Side-chain choices in a minibinder for a carboxymuconolactone decarboxylase-like protein

An alanine lay at the centre of the binding site, its small side chain leaving room for larger binder residues to gather against a target helix. The target was a carboxymuconolactone decarboxylase-like domain-containing protein from Pseudomonadota, and the binder was a 65-residue minibinder. All structures and outcomes here were computed, not measured.

Target sequence: MSRLSALPIDALPDDLKAIMMAGEDIMGFTPNDGLIMARSPEMLKAFLGLVQSIYQPSALDNDLKKLLGLMTSSASGCQYCQAHTQYGALKHGITEQKIAAIWEYQTSDLFSPAEREALDVARNAALVPNAVTDAQIERLKSHFSEVQIVEIVGVISLFGFLNRWNATFKTDIEAAPAMASKKFTSAT

Starting binder: RRRFDPSQLESLREAKRLAKERFGDNDSAIEKFMLMVKAYLRHNGDISDEQIERFIESFVEIFMR

This is the structural model for those sequences.
């Protein structure tokens, strides 16, 4: 049970209501974490701008962005964000096999060497204290440009925010991500 | 696509006109903005010119900065 309720969409300021409804047409649901955040309209607008900046087409491959969110959320133990990143990865076209294998990234042939290094950074970055090493960053430089490394850490940090947010509120998982997460029950 | 009634179609025409004034030749931004307006109309039934102007400002703030 969520510690703070998602606002009903009709309670939102008109401009945010319109944005969230357009998002619902695309995603198939309105995300509960946004409906909690909408109590602070300016925070929600700034946050949506950050999300847009990270997920627009860029130097970093969008498949990898989805996998980084999944690994960060899995390593942190955020149930809401894990369900959402599983759903988002599926909807993006990442195979069920690859999503199910996320914890086997170091050994599974489904992941490239570049993906393995980025996912390993995501795993270590989710630890408290942060466990990313100098050697890991040097290995990233062998696969990625500096711009791409900034984007990798940007995705990881976005989910650091969301993992903390949703674990703190115990945000209720919407039906579509909840159904998607059932496919990956062994990923506990 | 859901059909819009004549009043809603007039609002859509005005929203598109204002979006073209603000966004110029940026067809992608105009298209995305019009999805926002259409979603609002389907849910709420109508939209005022004042709301259209606020929606343009919020769209710029979120998606074009």

In the starting model, binder helices 2 and 3 covered that alanine, A18, and its nonpolar neighbours I19, M21 and A22. Helix 3 also met the target's acidic D14 and D15 and reached a second helical stretch bearing E42, K45, L48 and Q52. Each trial made one or more replacements in the parent, meaning the best binder so far.

Trial 1. Y40W in helix 2, together with R54K in helix 3, was predicted to be strongly deleterious. Y40 had rested against target D14, K17 and A18, while R54 formed a salt bridge with D14. The variant could not be placed reliably on the target, and the effects of the larger ring and the shorter cation could not be separated. The parent was kept.

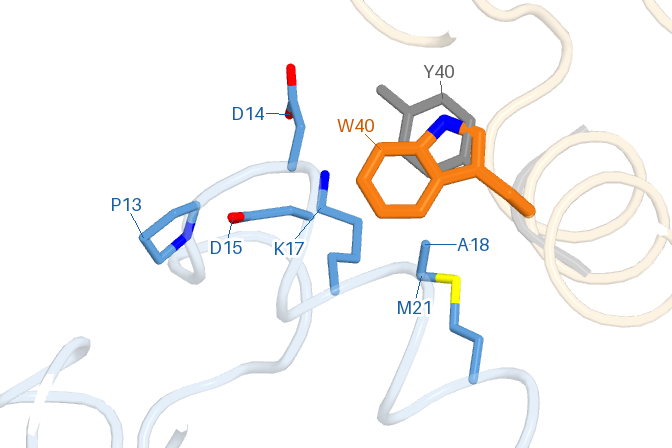
Y40W is laid onto the parent's pose near target D14, K17 and A18, with the old side chain gray, the new one orange and target residues blue. Here and below, any dashes link polar atoms that lie close in one sampled model; some don't hold up in repeat predictions, and the text doesn't count them.

Trial 2. With M36K and A39S in helix 2, the design was predicted to bind far worse. M36 had covered target A18 and I19, and A39 had fitted against target M21 and A22. No dependable complex emerged. Burying a charge or a hydroxyl on this nonpolar patch was probably costly, though either replacement could have been responsible.

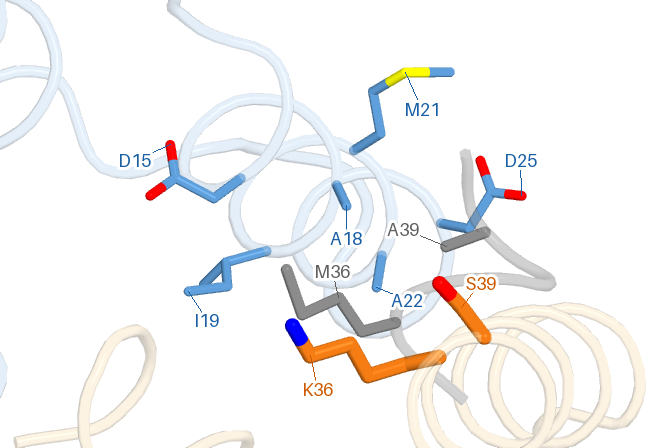
M36K and A39S are shown with target A18, I19, M21 and A22.

Trial 3. The helix 2 replacement H43R was predicted to be highly deleterious. The histidine had hydrogen-bonded to target D10 and leaned on target M21. Arginine could in principle pair with an aspartate, but the variant's position was too uncertain to reveal its contacts.

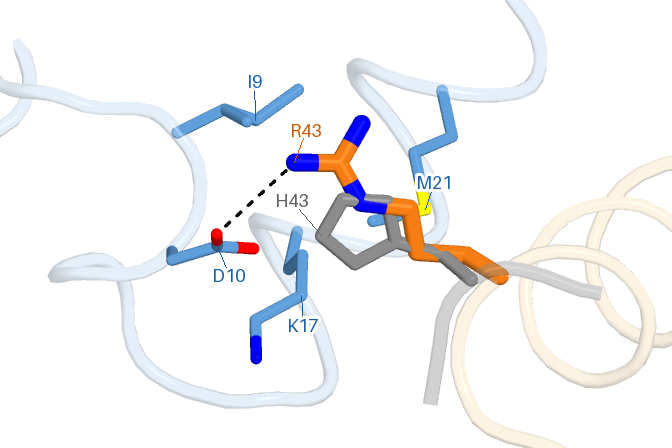
H43R is shown near target D10 and M21.

Trial 4. M36I in helix 2 gave a design predicted to bind far better. Isoleucine kept the contacts with target A18 and I19 and added A22, while binder F63 gained contact with I19. The branched, less flexible side chain probably fitted this hydrophobic surface more closely than methionine. This variant became the parent.

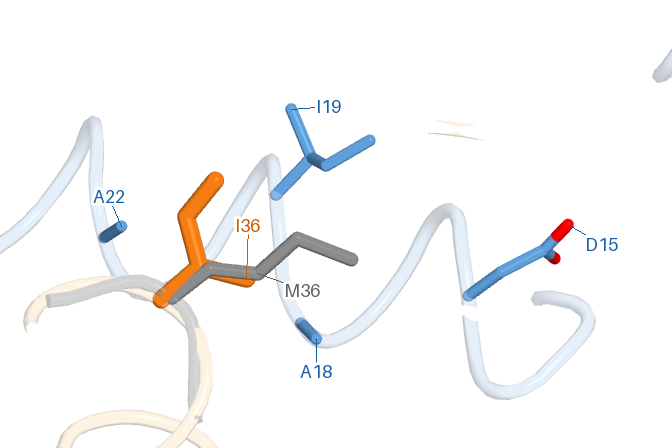
M36I is shown against target A18, I19 and A22.

Trial 5. In helix 3, I62T was predicted to be strongly deleterious. Isoleucine had touched target K45 and L48, whereas threonine reached only K45. The binder also shifted, and its R54 lost the salt bridge to target D14. Both side chains branch at the beta carbon, so the loss pointed to a need for nonpolar bulk.

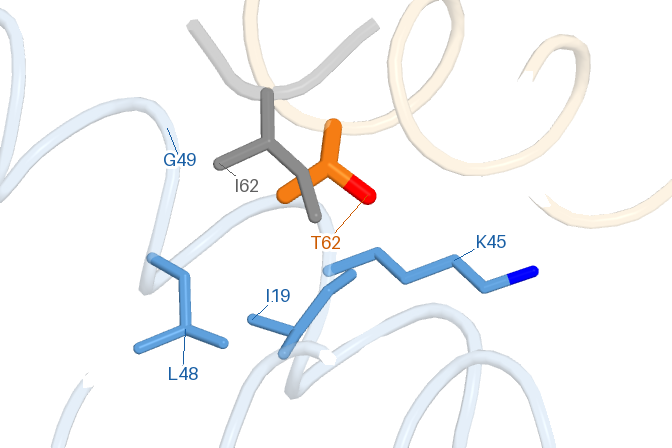
I62T is shown beside target K45 and L48.

Trial 6. H43R, now made in the parent carrying I36, was predicted to bind much worse. Histidine and arginine both lay against target M21, but binder F63 lost its contact with target I19. The local contacts did not explain so large a penalty.

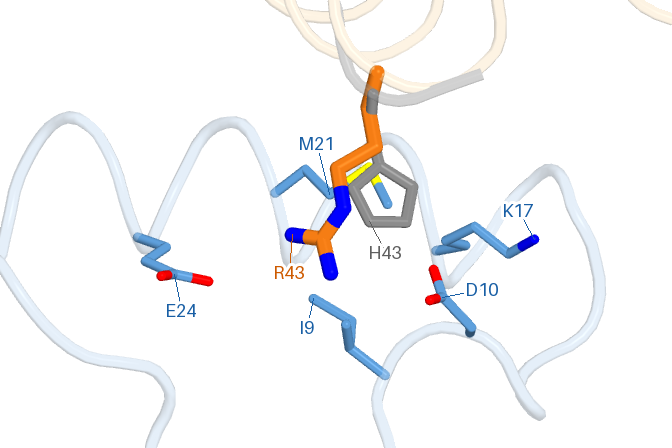
H43R is shown with target D10, M21 and E24.

Trial 7. R65F, in the loop at the binder's C terminus, was predicted to be deleterious. Arginine had no consistent partner, while phenylalanine settled against target G49 and S53. The added contact did not pay off, perhaps because losing the positive charge or partly exposing a hydrophobic ring cost more.

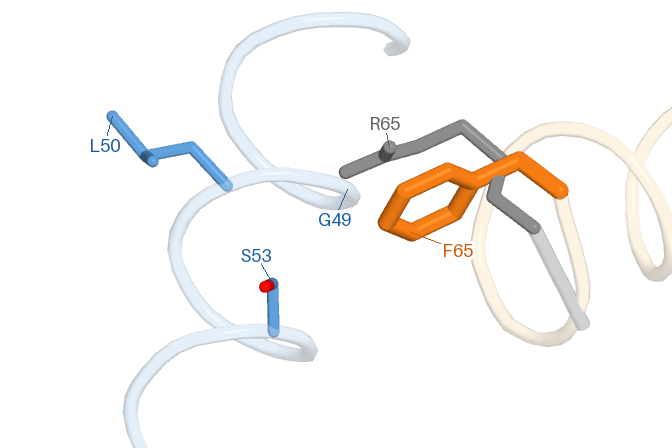
R65F is shown near target G49, L50 and S53.

Trial 8. A variant carrying F55L in helix 3 was predicted to bind far worse. The phenylalanine had spanned target D14, D15 and A18, and with leucine no trustworthy arrangement of the complex was found. Hydrophobicity alone seemed insufficient, suggesting that the broad, flat ring mattered.

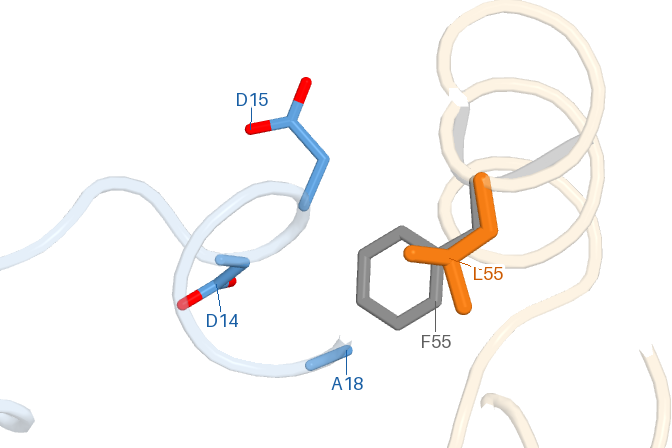
F55L is shown with target D14, D15 and A18.

Trial 9. K38A in helix 2 was predicted to be beneficial. Neither residue made a lasting contact with the target, so the interface offered no explanation. Alanine's strong preference for helices may have steadied the segment carrying binder I36, A39 and Y40. The replacement joined M36I in the parent.

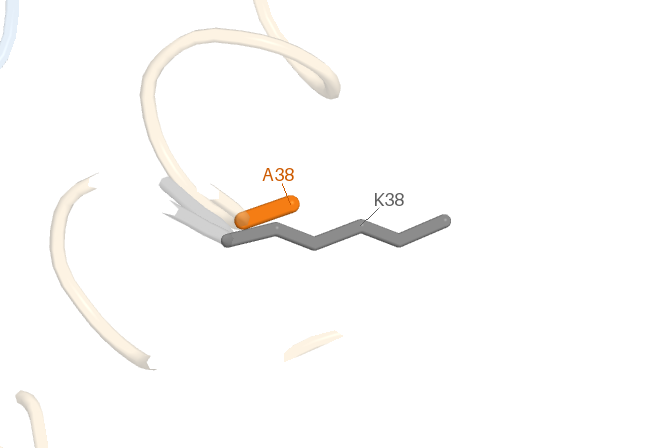
K38A is shown with no target residue close enough to be drawn.

Trial 10. For F63W in helix 3, the prediction was much worse binding. Both rings contacted target I19 and Q52, but binder K32 lost a hydrogen bond to Q52. The bulkier indole may have disturbed the fit around that glutamine without reaching any new partner.

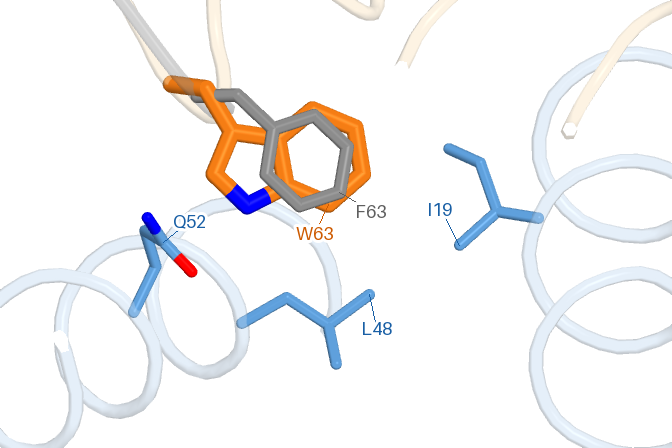
F63W is shown among target I19, L48 and Q52.

Trial 11. Q51F in helix 3 was predicted to be severely deleterious. A hydrogen bond to target D14 gave way to simple packing, and binder R54 lost its salt bridge to the same aspartate. Binder F55 also left target D14 and A18 for I19. The new ring appeared to unsettle its neighbours at the acidic end of the site.

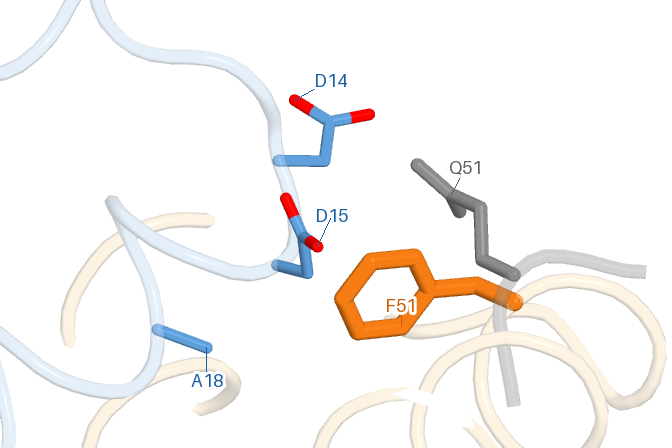
Q51F is shown near target D14, D15 and A18.

Trial 12. With R54Y in helix 3, the design was predicted to bind far worse. Arginine's salt bridge to target D14 was exchanged for a tyrosine that lay against target D15 and hydrogen-bonded to it. A neutral aromatic residue may have suited this acidic pair less well than a flexible cation.

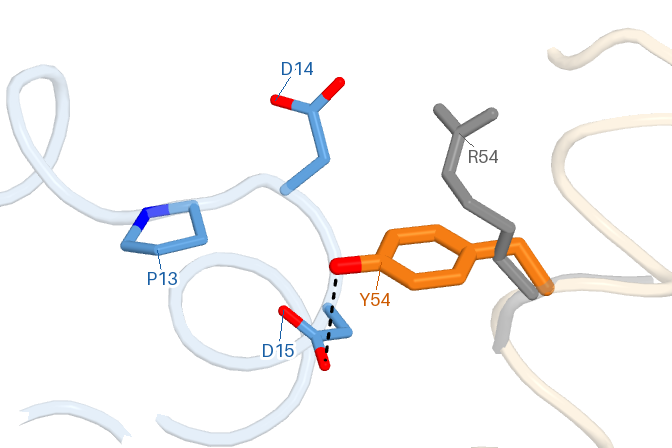
R54Y is shown beside target D14 and D15.

Trial 13. The helix 2 pair K32M and Y40W was predicted to be beneficial. Methionine rested on target Q52, to which lysine had hydrogen-bonded. Tyrosine had touched target D14 and A18 in this parent, and tryptophan reached K17 as well. Binder F63 gained target L48, while binder Q51 and R54 lost their hydrogen bond and salt bridge to target D14. Broader packing may have outweighed those polar losses, but neither replacement could be credited alone. Both were carried forward. The result also cast suspicion on R54K in trial 1, although the backgrounds differed.

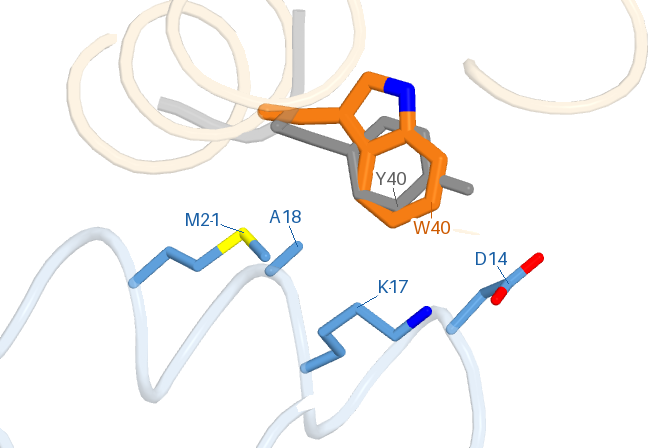
Y40W is shown against target D14, K17, A18 and M21.

Trial 14. Combining L35K in helix 2 with I62H in helix 3 was predicted to be strongly deleterious. Position 35 only grazed target A22 and I26, before and after. Histidine at 62 stayed on target K45 and hydrogen-bonded to target E42 but gave up L48, and binder E61 lost a salt bridge to K45. The pattern resembled I62T, though L35K could also have contributed.

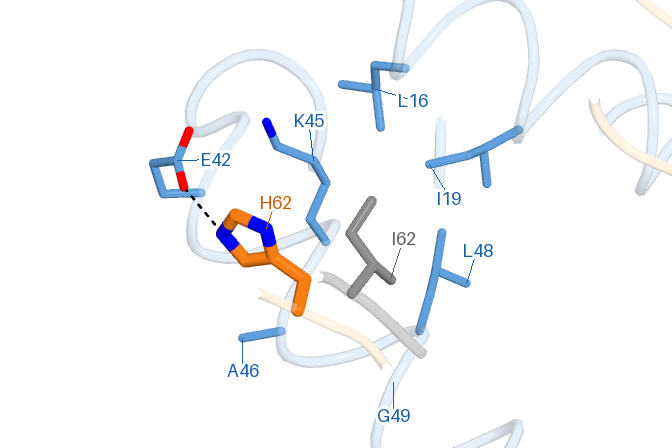
I62H is shown with target E42, K45 and L48.

Trial 15. H43T in helix 2 yielded a variant predicted to bind much worse. Threonine retained histidine's contact with target M21, leaving the cause unclear. Since both the longer arginine and the smaller threonine fared poorly, the ring's shape may have mattered.

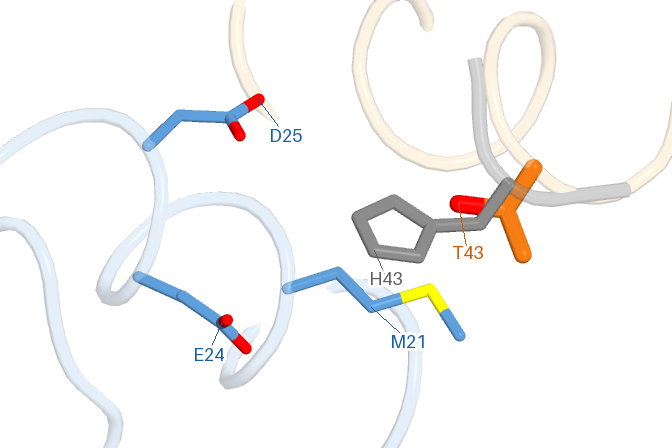
H43T is shown near target M21, E24 and D25.

Trial 16. Together, E61Q and I62M in helix 3 were predicted to be highly deleterious. E61 had sat near the like-charged target E42 while pairing with target K45. Glutamine hydrogen-bonded to E42, removing the repulsion but also the salt bridge. Methionine at 62 kept target K45 and traded L48 for I19. Either loss could have accounted for the result, and the parent stood.

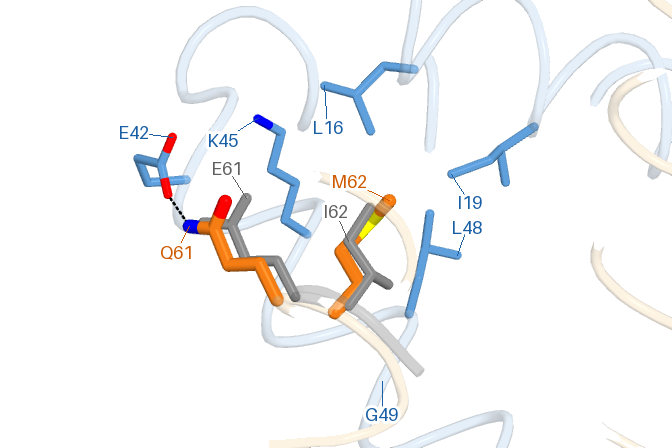
E61Q and I62M are shown with target I19, E42, K45 and L48.

The best design came from trial 13 and carried K32M, M36I, K38A and Y40W. Its interface was modelled with confidence, and it was predicted to bind far better than the starting binder.

Final binder: RRRFDPSQLESLREAKRLAKERFGDNDSAIEMFMLIVAAWLRHNGDISDEQIERFIESFVEIFMR

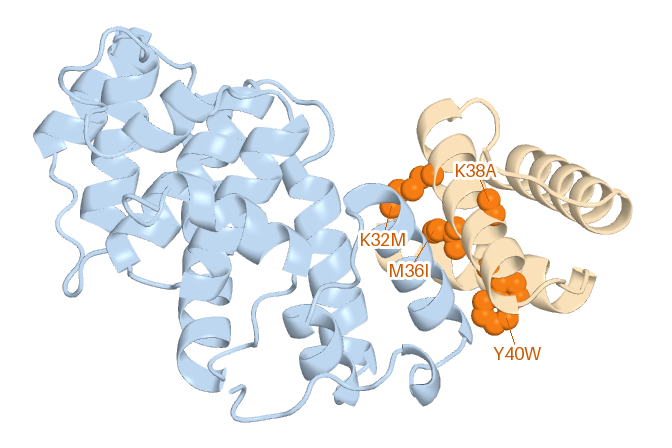
The final complex is shown with the target pale blue, the binder pale orange and the side chains that differ from the start as orange spheres.

For this target, the predictions favored a closely fitted nonpolar centre. Isoleucine at binder position 36, over target A18, I19 and A22, gave the clearest gain. Around it sat a small alanine at 39, an aromatic ring at 40 and phenylalanine at 55. Tryptophan at 40 was favored in combination with methionine at 32, and alanine at 38 helped from outside the interface. Histidine was preferred at 43 against target M21, as were isoleucine at 62 and phenylalanine at 63 against target L48. Every variant altered at 62 lost that position's contact with L48 and was predicted to bind far worse.

At the rim, the best model paired binder R42 with target D25, binder S58 with target D15, and binder E61 with target K45. The predictions also preferred polar Q51 and R54 to aromatic replacements, even though their bonds to target D14 were absent from the final model. They argued against adding polar side chains over the hydrophobic patch, shrinking F55, enlarging F63 or placing phenylalanine at the binder's C terminus.